Designing a minibinder against a DUF995 domain-containing protein from Pseudoruegeria

Target sequence: MKAILAAVLALAPATGFAAEWKTLGENEILAVLAGASVEYIAARQEFLSSGDTIWDTGEKQLGHWTVNGGKYCSQWPPSSEITCYTVEQMVEDESRIRFTDPQGKVSNGRITGRK

Starting binder: PNAGKPTLADKMGDAVKSGEMTGEEIADKYGDRLTGDIPEDVREELLENLKKPTAAEMARLERLHAALKERLQ

Predicted structure:
Amino acid sequence: MKAILAAVLALAPATGFAAEWKTLGENEILAVLAGASVEYIAARQEFLSSGDTIWDTGEKQLGHWTVNGGKYCSQWPPSSEITCYTVEQMVEDESRIRFTDPQGKVSNGRITGRK
Amino acid sequence: PNAGKPTLADKMGDAVKSGEMTGEEIADKYGDRLTGDIPEDVREELLENLKKPTAAEMARLERLHAALKERLQ
Repeated sequence: MKAILAAVLALAPATGFAAEWKTLGENEILAVLAGASVEYIAARQEFLSSGDTIWDTGEKQLGHWTVNGGKYCSQWPPSSEITCYTVEQMVEDESRIRFTDPQGKVSNGRITGRK
Repeated sequence: PNAGKPTLADKMGDAVKSGEMTGEEIADKYGDRLTGDIPEDVREELLENLKKPTAAEMARLERLHAALKERLQ
């Protein structure tokens, strides 16, 4: 009696993973951001090595930034509030960065230039 | 980012969550201020921020995305 050989096409599970992200440490954040131009979906931001930063939505706002406790931190006058973000970089595309605020809100950025 | 100033992305995300507007209405209100390949980036970021979206939220996001693409072509 001949056994029927059934060809089983074993499809690997679709690994519908989002892009892989690496959490940046303090020195890595500084290296990535200092002098960088970053584009968001509704804004642009310049990170000056001086510790100044410029937020541009068609209207420019000057703020101050630093790296502290392994996070990007910024303050935007006239407010004295300092907000700190975890910074991640996409493993497969180093131009892609992602900020997460203390409430878990994500802002995706693309590094478009460096001075 | 700038915590002191809500972006258009923040406003669109809030509108998707609230359900007070259709995706098309959200695009009408905010879409003229967006350019380029923004519709795909908008969809991605809003989806990330919805975390575990309900079916209704997903439907509004997909309609918003489609409406933004139509306006920017």

Every structure and binding outcome here comes from computation, with nothing measured.

Would you expect A9M+G13F, both in the binder's first helix, to loosen its hold on the target? Yes, the predicted hold is far looser. M9 rests on target I41 as alanine did, position 13 makes no lasting contact with either side chain, and binder K51 loses its hydrogen bond to the backbone of target G104. These small changes hardly explain the drop.

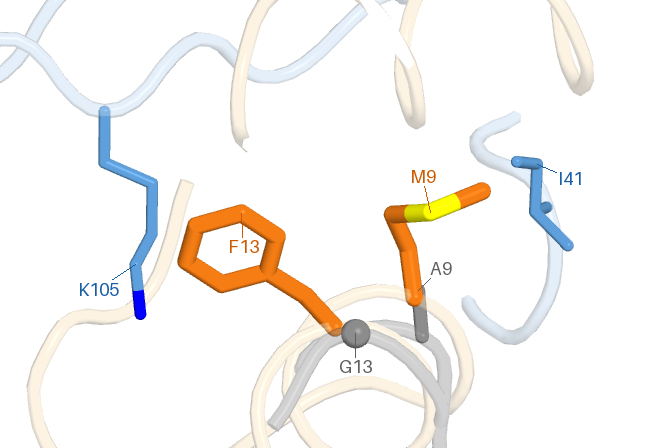
A9M+G13F beside target I41 and K105, with old side chains gray, new ones orange and target residues blue. Dashes in these pictures mark polar contacts in a single prediction; the text goes by what most predictions agree on, which may be fewer bonds.

Is A9M+G13F+E20K an improvement or a regression from the starting design? A large predicted regression. The added substitution reverses a charge in a binder loop that had no stable contact with the target. This mutant has no reliable placement, so its contacts cannot be read.

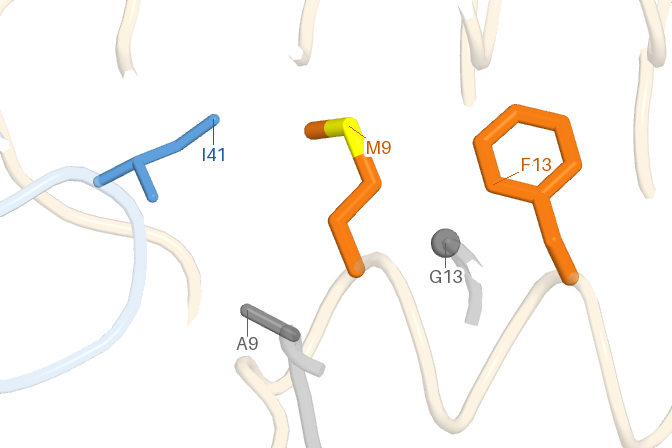
A9M+G13F near target I41.

Does A9M+G13F+I38V compromise recognition of the target? Yes, predicted recognition suffers badly. Binder I38, in the third helix, only grazed target I41, and valine shortens it. The pose is again uncertain, and the shared pair of substitutions already fared poorly without I38V.

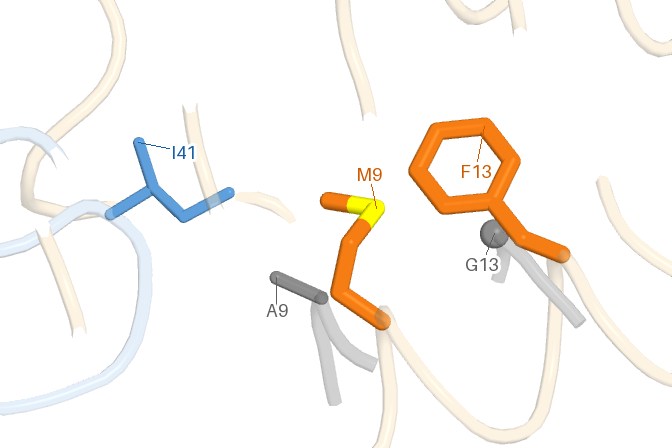
A9M+G13F near target I41, with the mutant overlaid on the earlier design's pose.

Should we worry that A9M+A56E might wreck binding? No, binding is predicted to improve, and this becomes the best design so far. Methionine offers the loop residue I41 of the target a longer, flexible nonpolar partner, which may help. Binder position 56, in the fourth helix, stays out of the interface, and binder E45 stops leaning on target S107. Neither substitution can be credited alone.

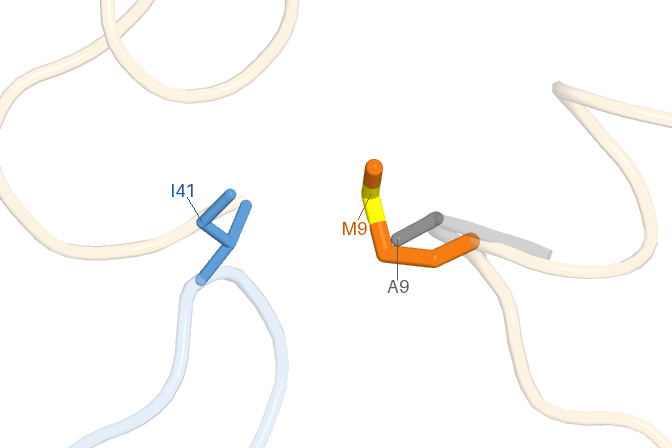
A9M beside target I41.

How does N2D+D10N alter the way the binder recognises the target? Predicted recognition becomes far worse, with no dependable pose. N2, in the binder's opening loop, lay against target W55 and W76 and hydrogen-bonded to Q61. Binder D10, in the first helix, formed a salt bridge with target K105. Placing a charge beside the tryptophans and removing the lysine's charged partner could each be costly.

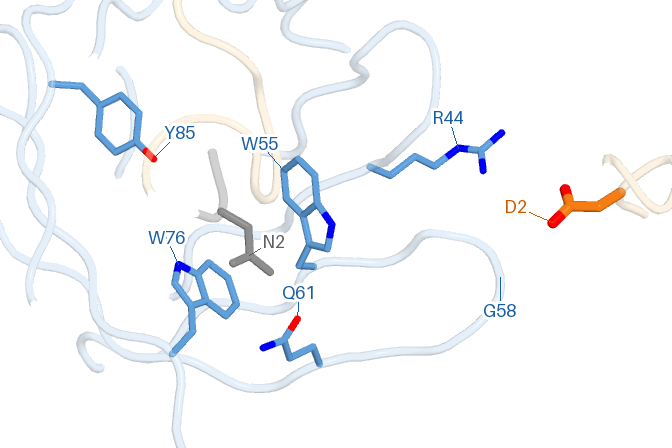
N2D among target W55, Q61, W76 and Y85, with the mutant overlaid on the earlier design's pose.

Does G13F+P39V+L64A sacrifice binding strength? No, predicted strength improves, and all three substitutions are kept. These positions, in the binder's first, third and fourth helices, make no lasting target contact before or after. Binder T7 now meets target W55, while binder P1 leaves target S107. The benefit may be indirect, through the binder's own shape. Evidently M9 and F13 can coexist in this background.

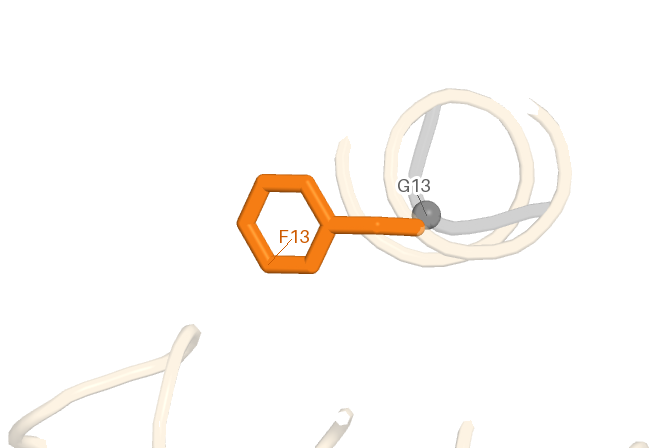
G13F, with no target residue near enough to be drawn.

Would you expect P1V+A3D+D41E to loosen the binder's hold? No, the modelled hold is about the same, and the best design so far stands. At the binder's tip, valine keeps proline's packing against target Y72, Y85 and F99, while its backbone hydrogen bonds move from Y72 and S74 to Y40 and Q45. Binder D3 gains a hydrogen bond to target T83, but loses a backbone bond to Y85 and sits near the like charge of E81. Binder E41, in the third helix, touches target I41 as aspartate did. Gains and losses may cancel.

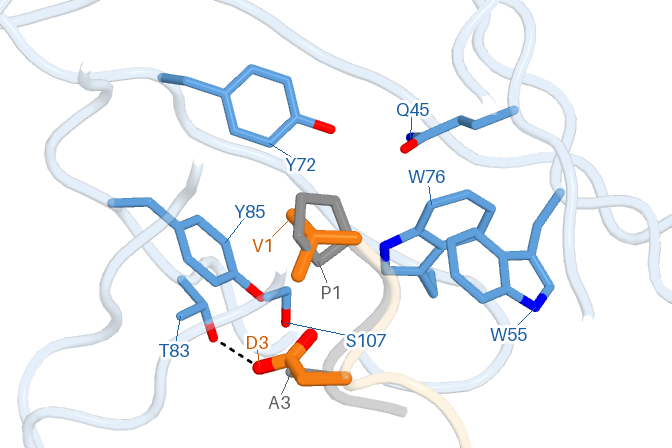
P1V+A3D among target Q45, Y72, T83 and Y85.

Is V42W+E48Q, in the binder's third helix, an improvement or a regression from the best design so far? A large regression in predicted binding. Neutral Q48 keeps the hydrogen bond to target N108 but loses the salt bridge to R98 and the packing on V106. W42 still meets target I41, but binder D41 and E45 no longer do, despite a new contact there from binder I38. Lost charge and excess bulk are both plausible causes.

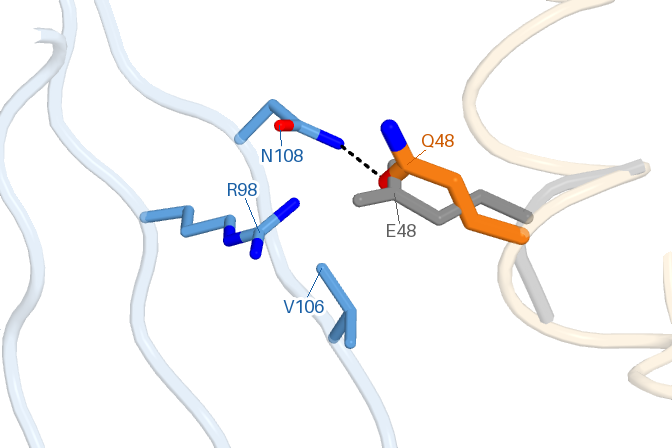
E48Q beside target R98, V106 and N108.

Does N2P+I38V compromise recognition? No, predicted recognition improves, giving a new best design so far. Binder P2 keeps the packing on target W55 and W76, gives up the hydrogen bond to Q61, and takes over from binder A3 in bonding through its backbone to target Y85. Proline's rigid, nonpolar ring plausibly suits this aromatic patch. Binder V38 now settles against target I41, binder F13 reaches target K105, and binder P1 trades target Y40 for W55 and S107. Either substitution may contribute.

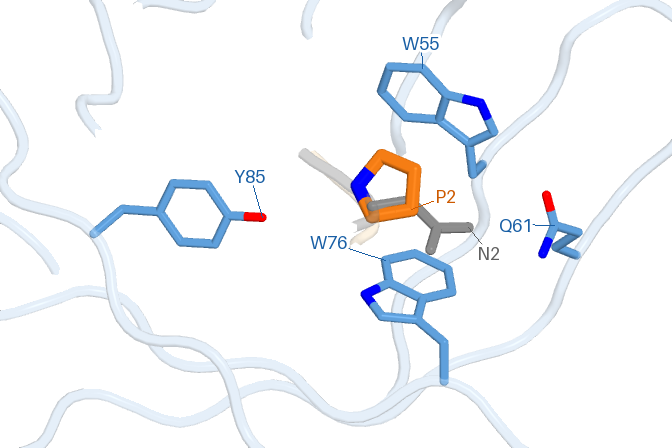
N2P among target W55, Q61, W76 and Y85.

Is there reason to fear that V38A+N49A might wreck binding? Yes, binding is predicted to worsen sharply. Binder A38 still touches target I41. N49, in the same helix, lay against target K105 and V106 and hydrogen-bonded to the V106 backbone, and alanine does none of this. Binder E45 also loses its bond to the target's N108 backbone, and binder E48 its salt bridge to target R98. The asparagine may help hold this helix against the target's strand.

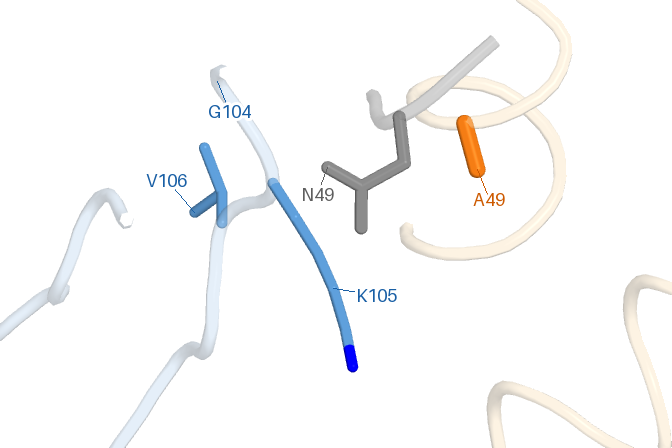
N49A beside target G104, K105 and V106.

How does F13I+E48W change recognition of the target? The prediction is much worse. Binder I13 lacks phenylalanine's contact with target K105. Binder W48 lies against target R98, but the salt bridge, the hydrogen bond to N108 and the packing on V106 are gone. An aromatic ring seems a poor replacement for an acid here, though I13 may share the blame.

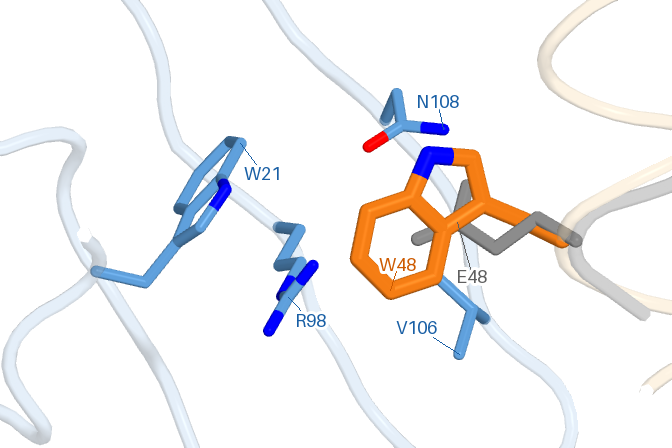
E48W near target W21, R98, V106 and N108.

Does V42I+E45L sacrifice binding strength? Yes, predicted strength falls steeply, and the binder cannot be placed with confidence. Both third-helix residues rested on target I41, and binder E45 also hydrogen-bonded to the backbone and side chain of target N108. Leucine's side chain cannot make such bonds, and the larger isoleucine could add crowding.

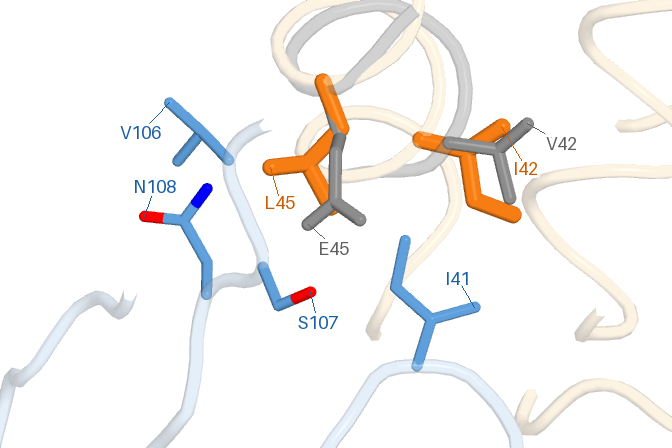
V42I+E45L beside target I41, V106, S107 and N108.

Would you expect P1R+E48N+N49H to loosen the hold on the target? Yes, the computed hold is far weaker. Binder R1 finds new hydrogen bonds, including one to target S107, but abandons the packing on Y72, Y85 and F99 and brings positive charge near K105. Binder N48 keeps only its contact with target V106, losing R98 and N108. Binder H49 touches target K105 but loses the V106 backbone bond. Any of these could matter.

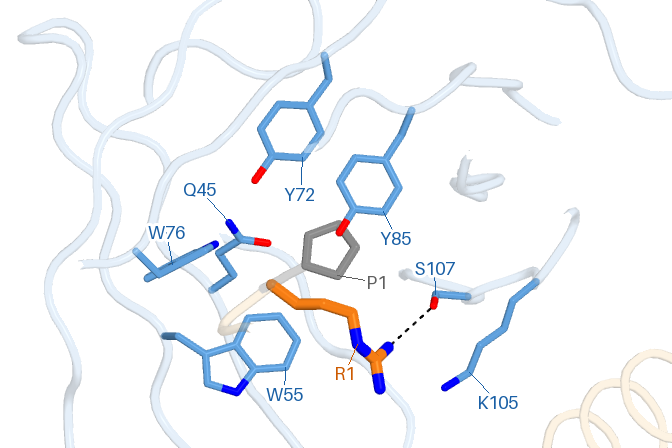
P1R among target W55, Y72, Y85, K105 and S107.

Is P2V+A3T an improvement or a regression? Neither, as predicted binding is on par, and the substitutions are not kept. In the binder's opening loop, V2 still nestles against target W55 and W76, though without the backbone bond to Y85, and T3 touches target T83 as alanine did. Compact side chains appear sufficient here.

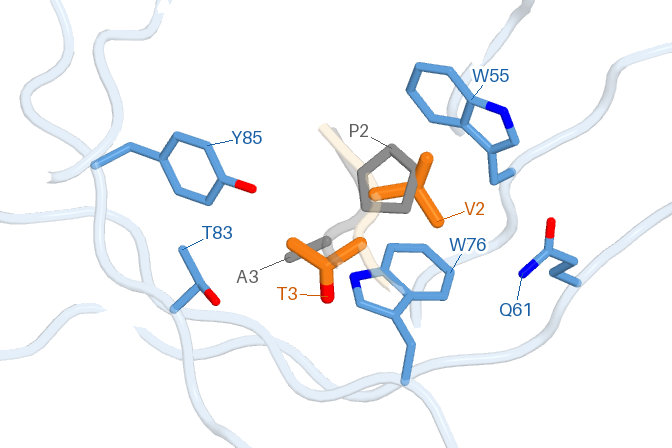
P2V+A3T beside target W55, W76, T83 and Y85.

Does A3N+F13N+N49E compromise recognition? Yes, severely, according to the prediction. Binder N3 stays against target T83 and adds hydrogen bonds to it and to the E81 backbone. However, binder N13 loses target K105, and binder E49 only brushes that lysine and leaves V106. Binder V38 also parts from target I41, and binder E45 from target N108. The losses along the helices probably outweigh the gains in the loop.

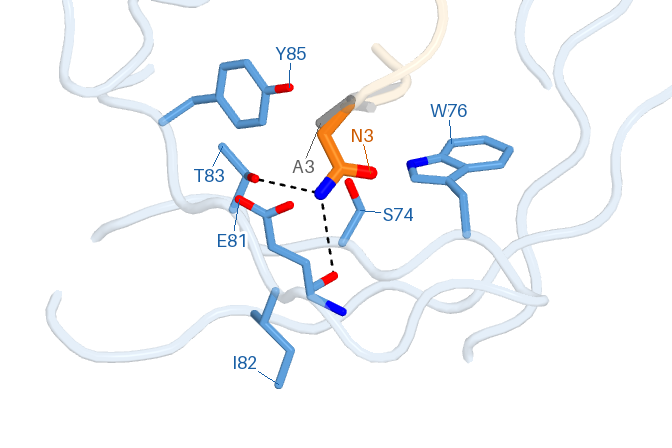
A3N near target W76, E81, T83 and Y85.

Should we worry that V42I+E45M might wreck binding? Yes, predicted binding is far worse, with no trustworthy pose. Methionine is more flexible than leucine but likewise cannot replace binder E45's hydrogen bonds to target N108. Both mutants also carry V42I, facing target I41, so the effect of losing the glutamate is not isolated.

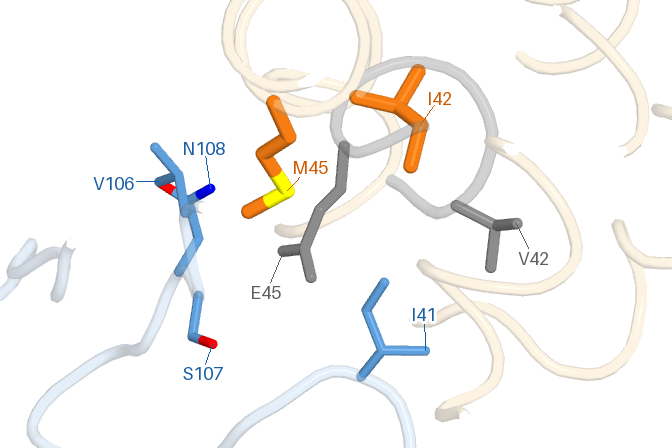
V42I+E45M beside target I41, V106, S107 and N108.

The best design overall carries N2P+A9M+G13F+I38V+P39V+A56E+L64A. It has a confidently modelled interface and is predicted to bind far better than the starting design.

Final binder: PPAGKPTLMDKMFDAVKSGEMTGEEIADKYGDRLTGDVVEDVREELLENLKKPTAEEMARLERAHAALKERLQ

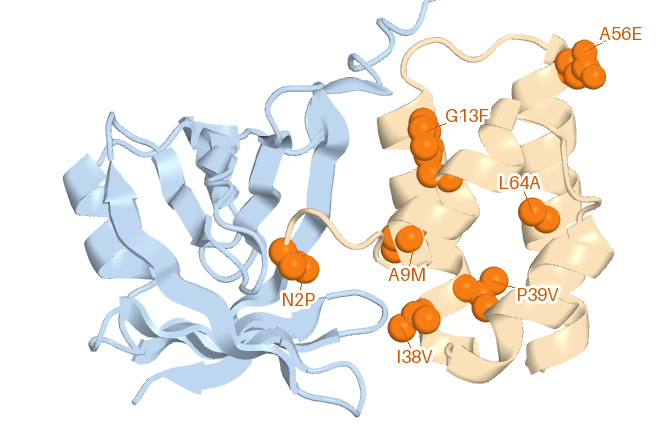
The whole final complex, with the target pale blue, the binder pale orange and side chains that differ from the start as orange spheres.

The predictions favor compact, nonpolar side chains at binder positions 1 and 2, against the target's aromatic W55, Y72, W76, Y85 and F99. Proline serves at both, valine is tolerated at either, and position 3 is fairly permissive. Around target I41, they favor nonpolar packing from binder M9, V38 and V42. Along the target's strand from G104 to N108, they favor binder D10 and F13 at K105, E45 bonded to N108, E48 paired with nearby R98, and N49 bonded to the V106 backbone.

The predictions argue against charge at binder positions 1 and 2, extra bulk at 42, and replacing D10, E45, E48 or N49. Each of these warnings comes from mutants with several substitutions, so it is an inference about the individual position.